Engineer: The target is a thiol-disulfide oxidoreductase from Chloroflexota, possibly a single domain of it: MSLHLNAPIPSLEGATQWINAEPDLTEIKGKPVLIYFWAVSCQVCHANMSKLQSWREERIPNGLKMISIHCPRMKTDTDIEKVKAAVEKFGIVEPCAVDNMHKIKKAFENEIWPAYFLFDKDGKLKRRTAGNNGIAMLVPLLKDMFD

The starting minibinder is: DDFTEELLEIAQEVAKEFAKEKGLKLSPKNIGLLADMALMLFPEELEGGGPMARRIRRGGRRYVRRNRRRLRRHIRRRVRRTFRRNSRRLLRDL

This is the structural model for those sequences.
């Protein structure tokens, strides 16, 4: 089962904690939002972090909001010190949920790492992608939204 | 799901064994990348409703442990295919 197109942003409640503060939902209103899932143990996620950095540099000034969801896929992924170290290593400056209880994972109906959920300015799901090419598959849509 | 960690552990073991058997010098990072890429298609198979997918969904981690040998053979075929498709990237020194 997967979250359908035009679905509203699912609940972000139930995070064990937030790194870089909780998102301010008033600041994301009226703006496109990228919400993405990763894990410390996920090497494909790591291999794609430089592409996310490019989007922080290019699209956030144009109004894109980003929310990071660290969602464990192994018991060792629940270690907050490892998560904090990875957040720093990858330059994740946006709000980052620590979803150790999988509450956010369940709300998004996500079972793949990495996964990328792009919501439009009305808070509706425009595109859901995943895996090694998930970021690349969003590039045309981001161009349409901003260019 | 409670079976994801068990499948990942199997995939990491199989990728490591595959590299050793083929005389490949893959870094631990690239062994992890191979395992992750090989396992990415499993969620799609699980959603596709095949017999193995139904058994894994119903039995979870217990089913995976009981059927480890069968799953290892299946995952090894995926690791081989994944390496063939990505060998350039996986052999590149980073």
């Amino acid at each position: 089962m997967s979250l359908h197109l035009n679905a509203p942003i699912p609940s972000l409640e139930g995070a064990t904690q937030w790194i870089n503060a909780e998102p301010d939902l008033t600041e994301i209103k009226g703006k496109p939002v990228l919400i993405y899932f990763w894990a410390v143990s996920c090497q494909v996620c790591h291999a794609n972090m430089s592409k996310l950095q490019s989007w922080r540099e290019e699209r956030i000034p144009n109004g894109l909001k980003m929310i990071s969801i660290h969602c464990p896929r192994m018991k060792t992924d629940t270690d907050i010190e490892k998560v904090k170290a990875a957040v720093e290593k990858f330059g994740i400056v946006e709000p980052c949920a620590v979803d150790n209880m999988h509450k956010i994972k369940k709300a998004f109906e996500n079972e793949i790492w990495p996964a990328y959920f792009l919501f439009d300015k009305d808070g509706k799901l425009k595109r859901r992608t995943a895996g090694n090419n998930g970021i690349a598959m969003l590039v045309p849509l981001l161009k349409d939204m901003f260019d | 799901d409670d079976f994801t960690e068990e499948l990942l552990e199997i995939a990491q073991e199989v990728a490591k064994e595959f590299a050793k058997e083929k005389g490949l010098k893959l870094s631990p990072k690239n062994i992890g990348l191979l395992a992750d890429m090989a396992l990415m298609l499993f969620p799609e198979e699980l959603e596709g409703g095949g017999p193995m997918a139904r058994r894994i969904r119903r039995g979870g981690r217990r089913y995976v442990r009981r059927n480890r040998r069968r799953l290892r053979r299946h995952i090894r075929r995926r690791v081989r295919r994944t390496f063939r498709r990505n060998s350039r990237r996986l052999l590149r020194d980073l």

Where do they meet?

Analyst: Binder helix 1 lays Glu5 and Leu8 against a target loop bearing Arg73 and Met74. From helix 2, Leu33, Asp36 and Met40 gather around the target's Val44, while Arg89 in helix 4 hydrogen-bonds to the target's Asn132. All structures and binding effects here are computed, not measured. Each variant is compared with the reference, the best design up to that point.

Engineer: What do Asp1Asn, Leu8Pro and Glu47Leu do to the binder?

Analyst: They are predicted to impair binding greatly, leaving no reliable pose. Leu8 normally packs against the target's Arg73 and Met74, and proline could both remove that packing and distort helix 1. The other substitutions may also contribute.

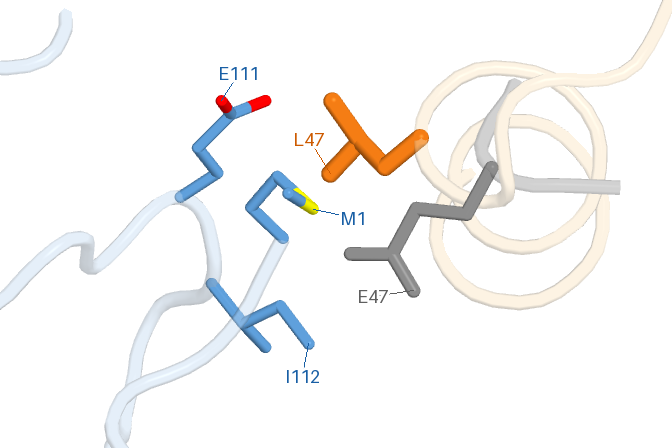
Glu47Leu overlaid on the reference pose near target Glu111 and Ile112, with the old side chain gray, the new orange and target residues blue. In every panel, a dashed line is a polar contact in that particular model; the text goes by what most predictions agree on, which may be fewer bonds.

Engineer: And Glu5Ala, Glu9Pro and Glu47Arg?

Analyst: This variant ranks worse, and its placement is uncertain. Alanine lacks the reach with which Glu5 meets the target's Met74 and Lys75 backbone, and another proline enters helix 1. Position 47 cannot be judged from this mixture.

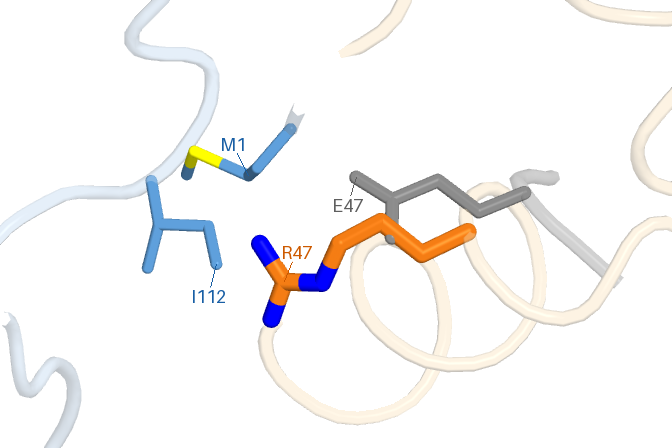
Glu47Arg with target Met1 and Ile112.

Engineer: What about Glu5Asp, Gly32Leu and Glu47Lys?

Analyst: The combination is predicted to be strongly deleterious, with no dependable docking. Aspartate keeps the charge but may fall short of the target's Lys75 backbone. Leucine also adds bulk in helix 2, where glycine grazes the target's Gln43.

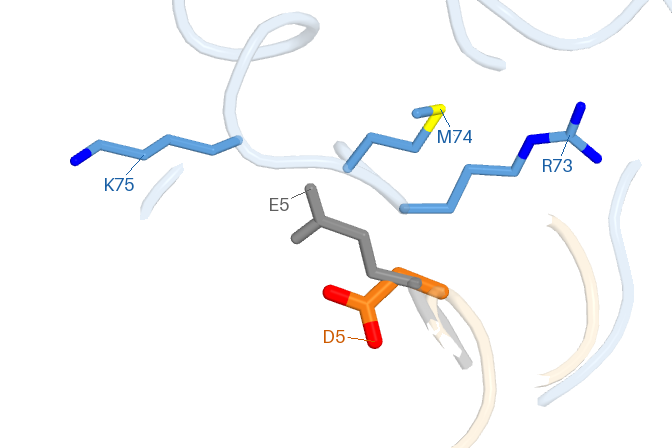
Glu5Asp with target Arg73, Met74 and Lys75.

Engineer: How do Glu9Ile, Gln12Arg and Arg89Leu fare?

Analyst: They rank far worse, without a settled pose. Binder positions 9 and 12 have no stable target contact to lose. Leucine cannot reproduce Arg89's hydrogen bond to the target's Asn132, which is one possible cause.

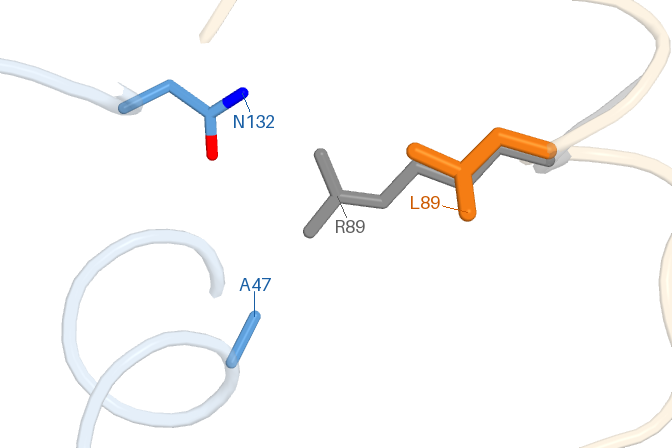
Arg89Leu overlaid on the reference pose, with target Ala47 and Asn132.

Engineer: Take Thr4Ile, Glu44Met and Ser87Arg.

Analyst: These are predicted to improve binding, and all enter the reference. The binder's Met44 packs against the target's Ile112, where glutamate made no lasting contact, a plausible gain from pairing nonpolar side chains. Ile4, like threonine, only brushes the target's Arg73 and Trp113, and position 87 stays off the interface. None is tested alone.

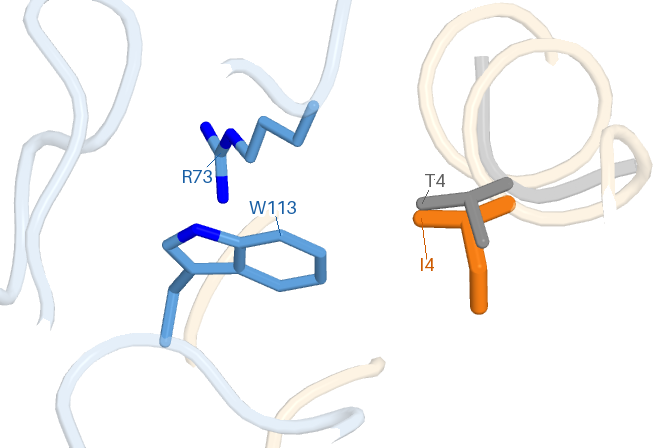
Thr4Ile with target Arg73 and Trp113.

Engineer: What comes of Leu33Met, Pro43Ile and His74Arg?

Analyst: The variant ranks far better and becomes the reference. The longer Met33 keeps leucine's packing on target Gln43 and Val44 and also reaches Ala47. The binder's Ile43 adds target Ile112 to proline's contact with Glu111, while its Arg74 has no steady partner. Nearby, Met37 gains target Val44 and Asn132, and Met40 trades Asn132 for Ile112. Broader nonpolar packing by helix 2 probably explains the gain.

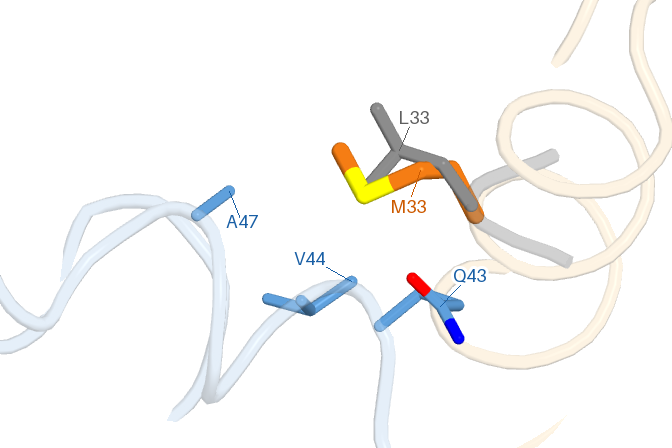
Leu33Met with target Gln43, Val44 and Ala47.

Engineer: Now Asp36His, Glu47Asn and Arg89Asn?

Analyst: They are predicted to weaken binding sharply, and no trustworthy pose emerges. Asp36 hydrogen-bonds to the target backbone at Gln43 and Val44 and forms a salt bridge with Arg73. A bulkier ring without negative charge is unlikely to do both. The other two positions barely reach the target in this reference, so Asp36His is the leading suspect.

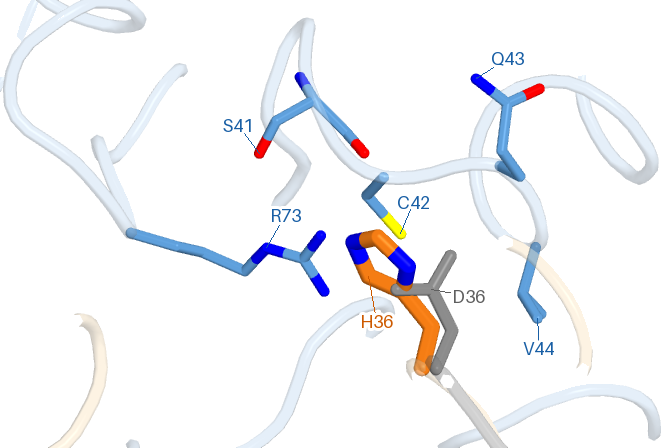
Asp36His overlaid on the reference pose, with target Gln43, Val44 and Arg73.

Engineer: And Phe3Leu, Met44Arg and Arg89Gln?

Analyst: The set is predicted to be neutral and is not adopted. Arg44 packs on target Ile112, presumably through its hydrocarbon stem, and Gln89 hydrogen-bonds to Asn132. Meanwhile the target's Glu111 loses a faint touch from position 3, packing from Ile43 and a salt bridge from Arg57 in helix 3. Gains and losses may cancel.

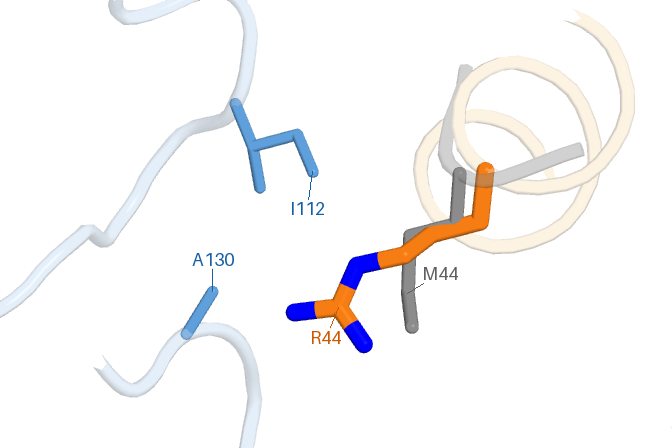
Met44Arg with target Ile112 and Ala130.

Engineer: What happens with Ile4Asp, Glu5Lys and Arg89Tyr?

Analyst: Predicted binding is greatly diminished, with no credible pose. Ile4 packs on the target's Trp113 in this reference, a poor setting for a carboxylate. Lysine reverses the charge at position 5, near the target's Lys75, and tyrosine brings a rigid ring near Asn132. Any could be responsible.

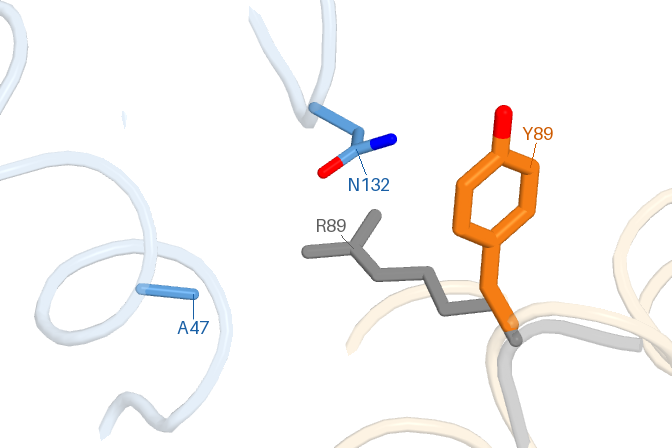
Arg89Tyr overlaid on the reference pose, with target Ala47 and Asn132.

Engineer: Consider Ile4Ala, Leu8Lys and Met37Arg.

Analyst: This ranks far worse, and the binder finds no clear placement. Alanine shrinks the side chain facing target Trp113, while positive charges replace nonpolar packing beside target Arg73 and Met74 and against Val44. Each could plausibly be costly.

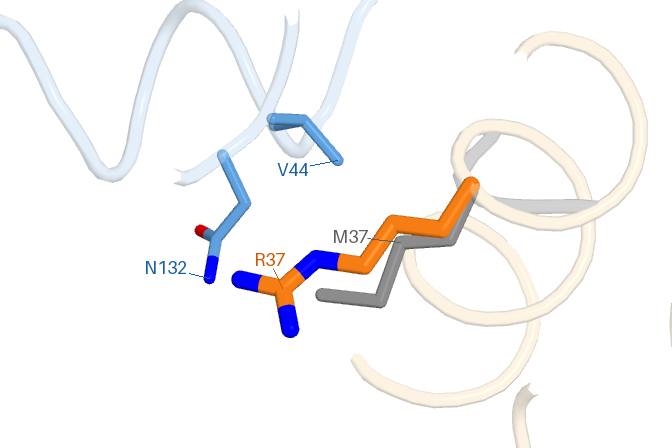
Met37Arg overlaid on the reference pose, with target Val44 and Asn132.

Engineer: How about Phe3Gln, Arg57Phe and Arg89Tyr?

Analyst: They are predicted to impair binding severely, leaving the pose unresolved. Phenylalanine cannot replace Arg57's salt bridge to target Glu111, which Phe3 only skims. Tyr89 appears in both this and an earlier poor variant, so the blame cannot be assigned.

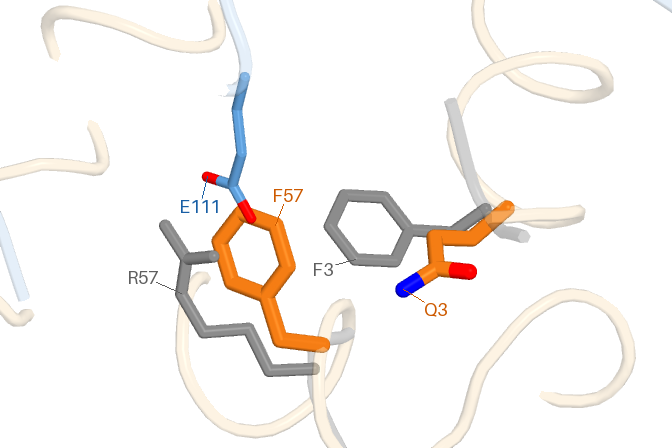
Arg57Phe and Phe3Gln overlaid on the reference pose, with target Glu111.

Engineer: What does Arg57His do alone?

Analyst: It is predicted to be strongly deleterious. The shorter, largely uncharged histidine scarcely reaches target Glu111, the pose shifts, and the binder's Ile43 loses its packing there. Arginine's length and charge seem to matter, although the earlier neutral variant lost the same salt bridge, so that contact may not be the whole explanation.

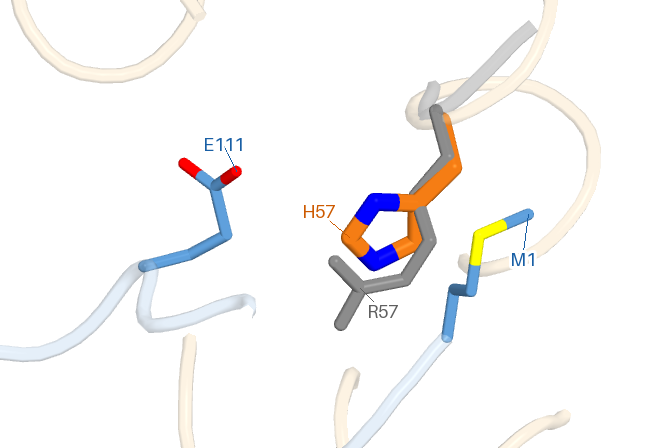
Arg57His, with the old binder overlaid on the new pose, near target Met1 and Glu111.

Engineer: And Leu41Ile, Ile43Phe and Arg74Leu?

Analyst: The variant ranks worse. The binder's Phe43 only grazes target Glu111 and Ile112, where isoleucine packs, suggesting the ring fits less well. Binder positions 41 and 74 remain without stable contacts. A new salt bridge from Glu47 to target Arg128 does not compensate.

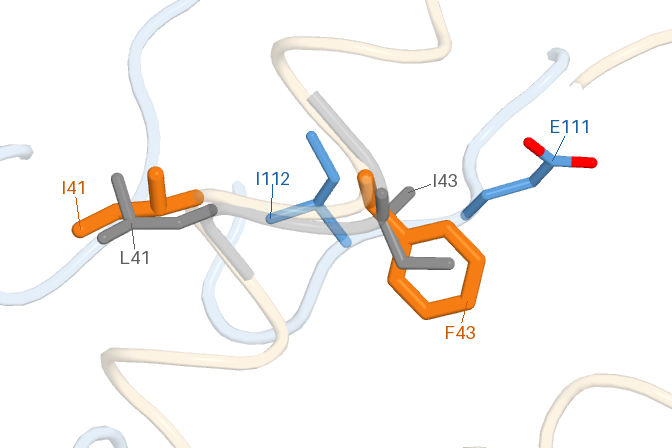
Ile43Phe and Leu41Ile with target Glu111 and Ile112.

Engineer: What of Ile4Pro, Ile43Leu and Arg89Gln?

Analyst: Together they are predicted to weaken binding greatly, with no convincing pose. Proline may disturb helix 1 and its packing on target Trp113, and leucine changes the shape offered to Glu111 and Ile112. Gln89 was tolerated before, making it a less likely cause.

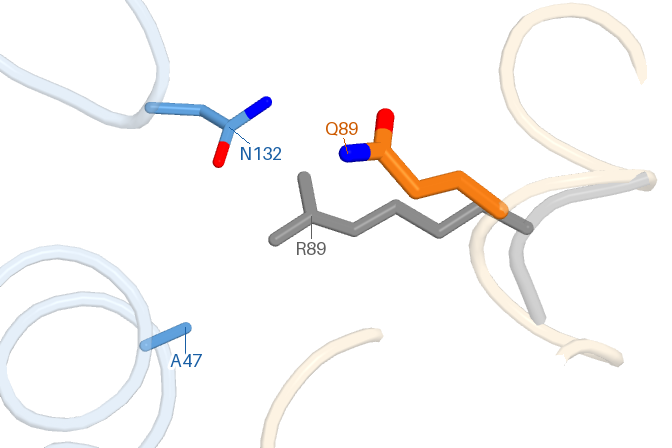
Arg89Gln overlaid on the reference pose, with target Ala47 and Asn132.

Engineer: What about Leu8Glu by itself?

Analyst: It ranks far worse and yields no reliable pose. Although glutamate might seem a partner for target Arg73, this position apparently needs leucine's nonpolar packing against that residue and Met74. The proline and lysine variants fit that reading.

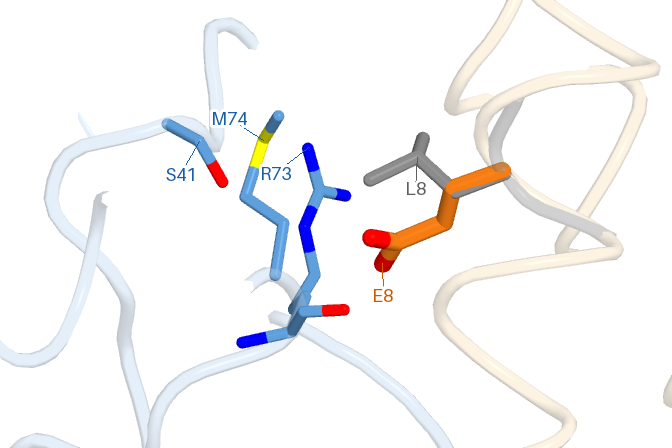
Leu8Glu overlaid on the reference pose, with target Ser41, Arg73 and Met74.

Engineer: And Glu47Arg by itself?

Analyst: It is predicted to boost binding and joins the reference. Glutamate only brushes target Ser2, Ile112 and Arg128. Arginine forms a salt bridge with Glu111 and packs on Ile112, apparently outweighing its proximity to the like-charged Arg128. Its earlier poor showing probably reflects the accompanying helix 1 substitutions, though the reference also differed.

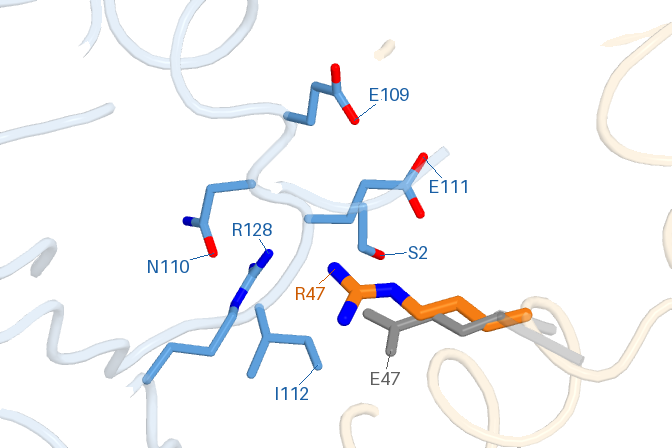
Glu47Arg with target Glu111, Ile112 and Arg128.

Engineer: What does Arg89Gln do on its own?

Analyst: It is predicted to be neutral, so arginine stays. Both side chains hydrogen-bond to target Asn132, suggesting that a long polar group suffices without a positive charge.

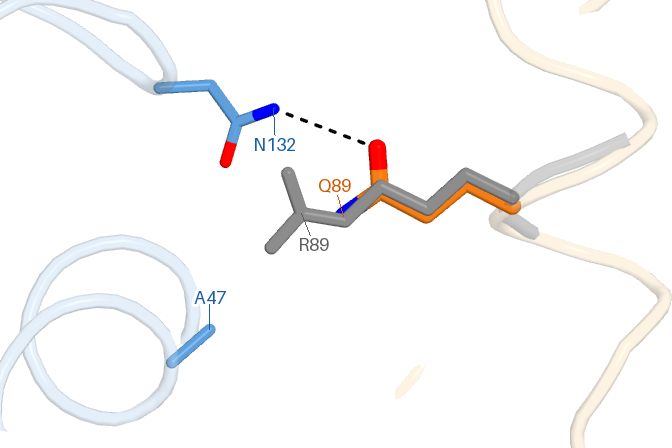
Arg89Gln with target Ala47 and Asn132.

Engineer: Which design is best overall?

Analyst: The one carrying Thr4Ile, Leu33Met, Pro43Ile, Glu44Met, Glu47Arg, His74Arg and Ser87Arg ranks far better than the start, with a confidently predicted interface: DDFIEELLEIAQEVAKEFAKEKGLKLSPKNIGMLADMALMLFIMELRGGGPMARRIRRGGRRYVRRNRRRLRRRIRRRVRRTFRRNRRRLLRDL

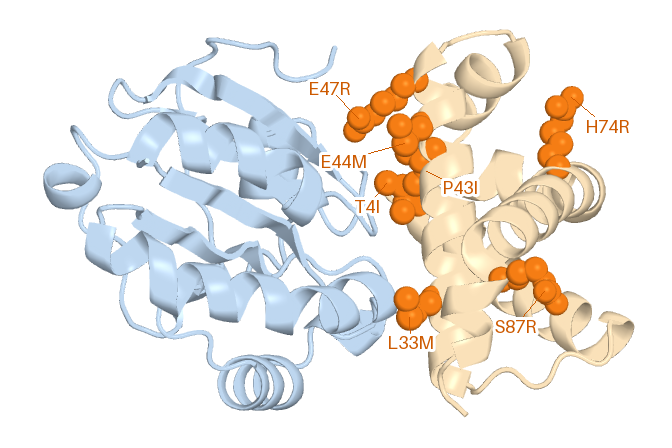
The final complex, with the target pale blue, the binder pale orange and side chains that differ from the start as orange spheres.

Engineer: What does this target want from a binder?

Analyst: The predictions favor nonpolar side chains on helix 1, with Ile4 against target Trp113 and Leu8 against Arg73 and Met74, alongside a Glu5 that reaches the Lys75 backbone. On helix 2, they favor Asp36 for the target's Gln43 and Val44 backbone and Arg73, surrounded by methionines at 33, 37, 40 and 44 covering target Val44, Ala47 and Ile112. Isoleucine looks preferable at binder position 43, though it is not among the final design's main contacts. Arginines at 47 and 57 suit target Glu111, and arginine or glutamine at 89 suits Asn132.

They argue against charge at position 8 and histidine at 57. Less certainly, since these substitutions come in groups, they disfavor prolines in helix 1, replacing Glu5 or Asp36, charge at 4 or 37, and aromatic rings at 43 or 89.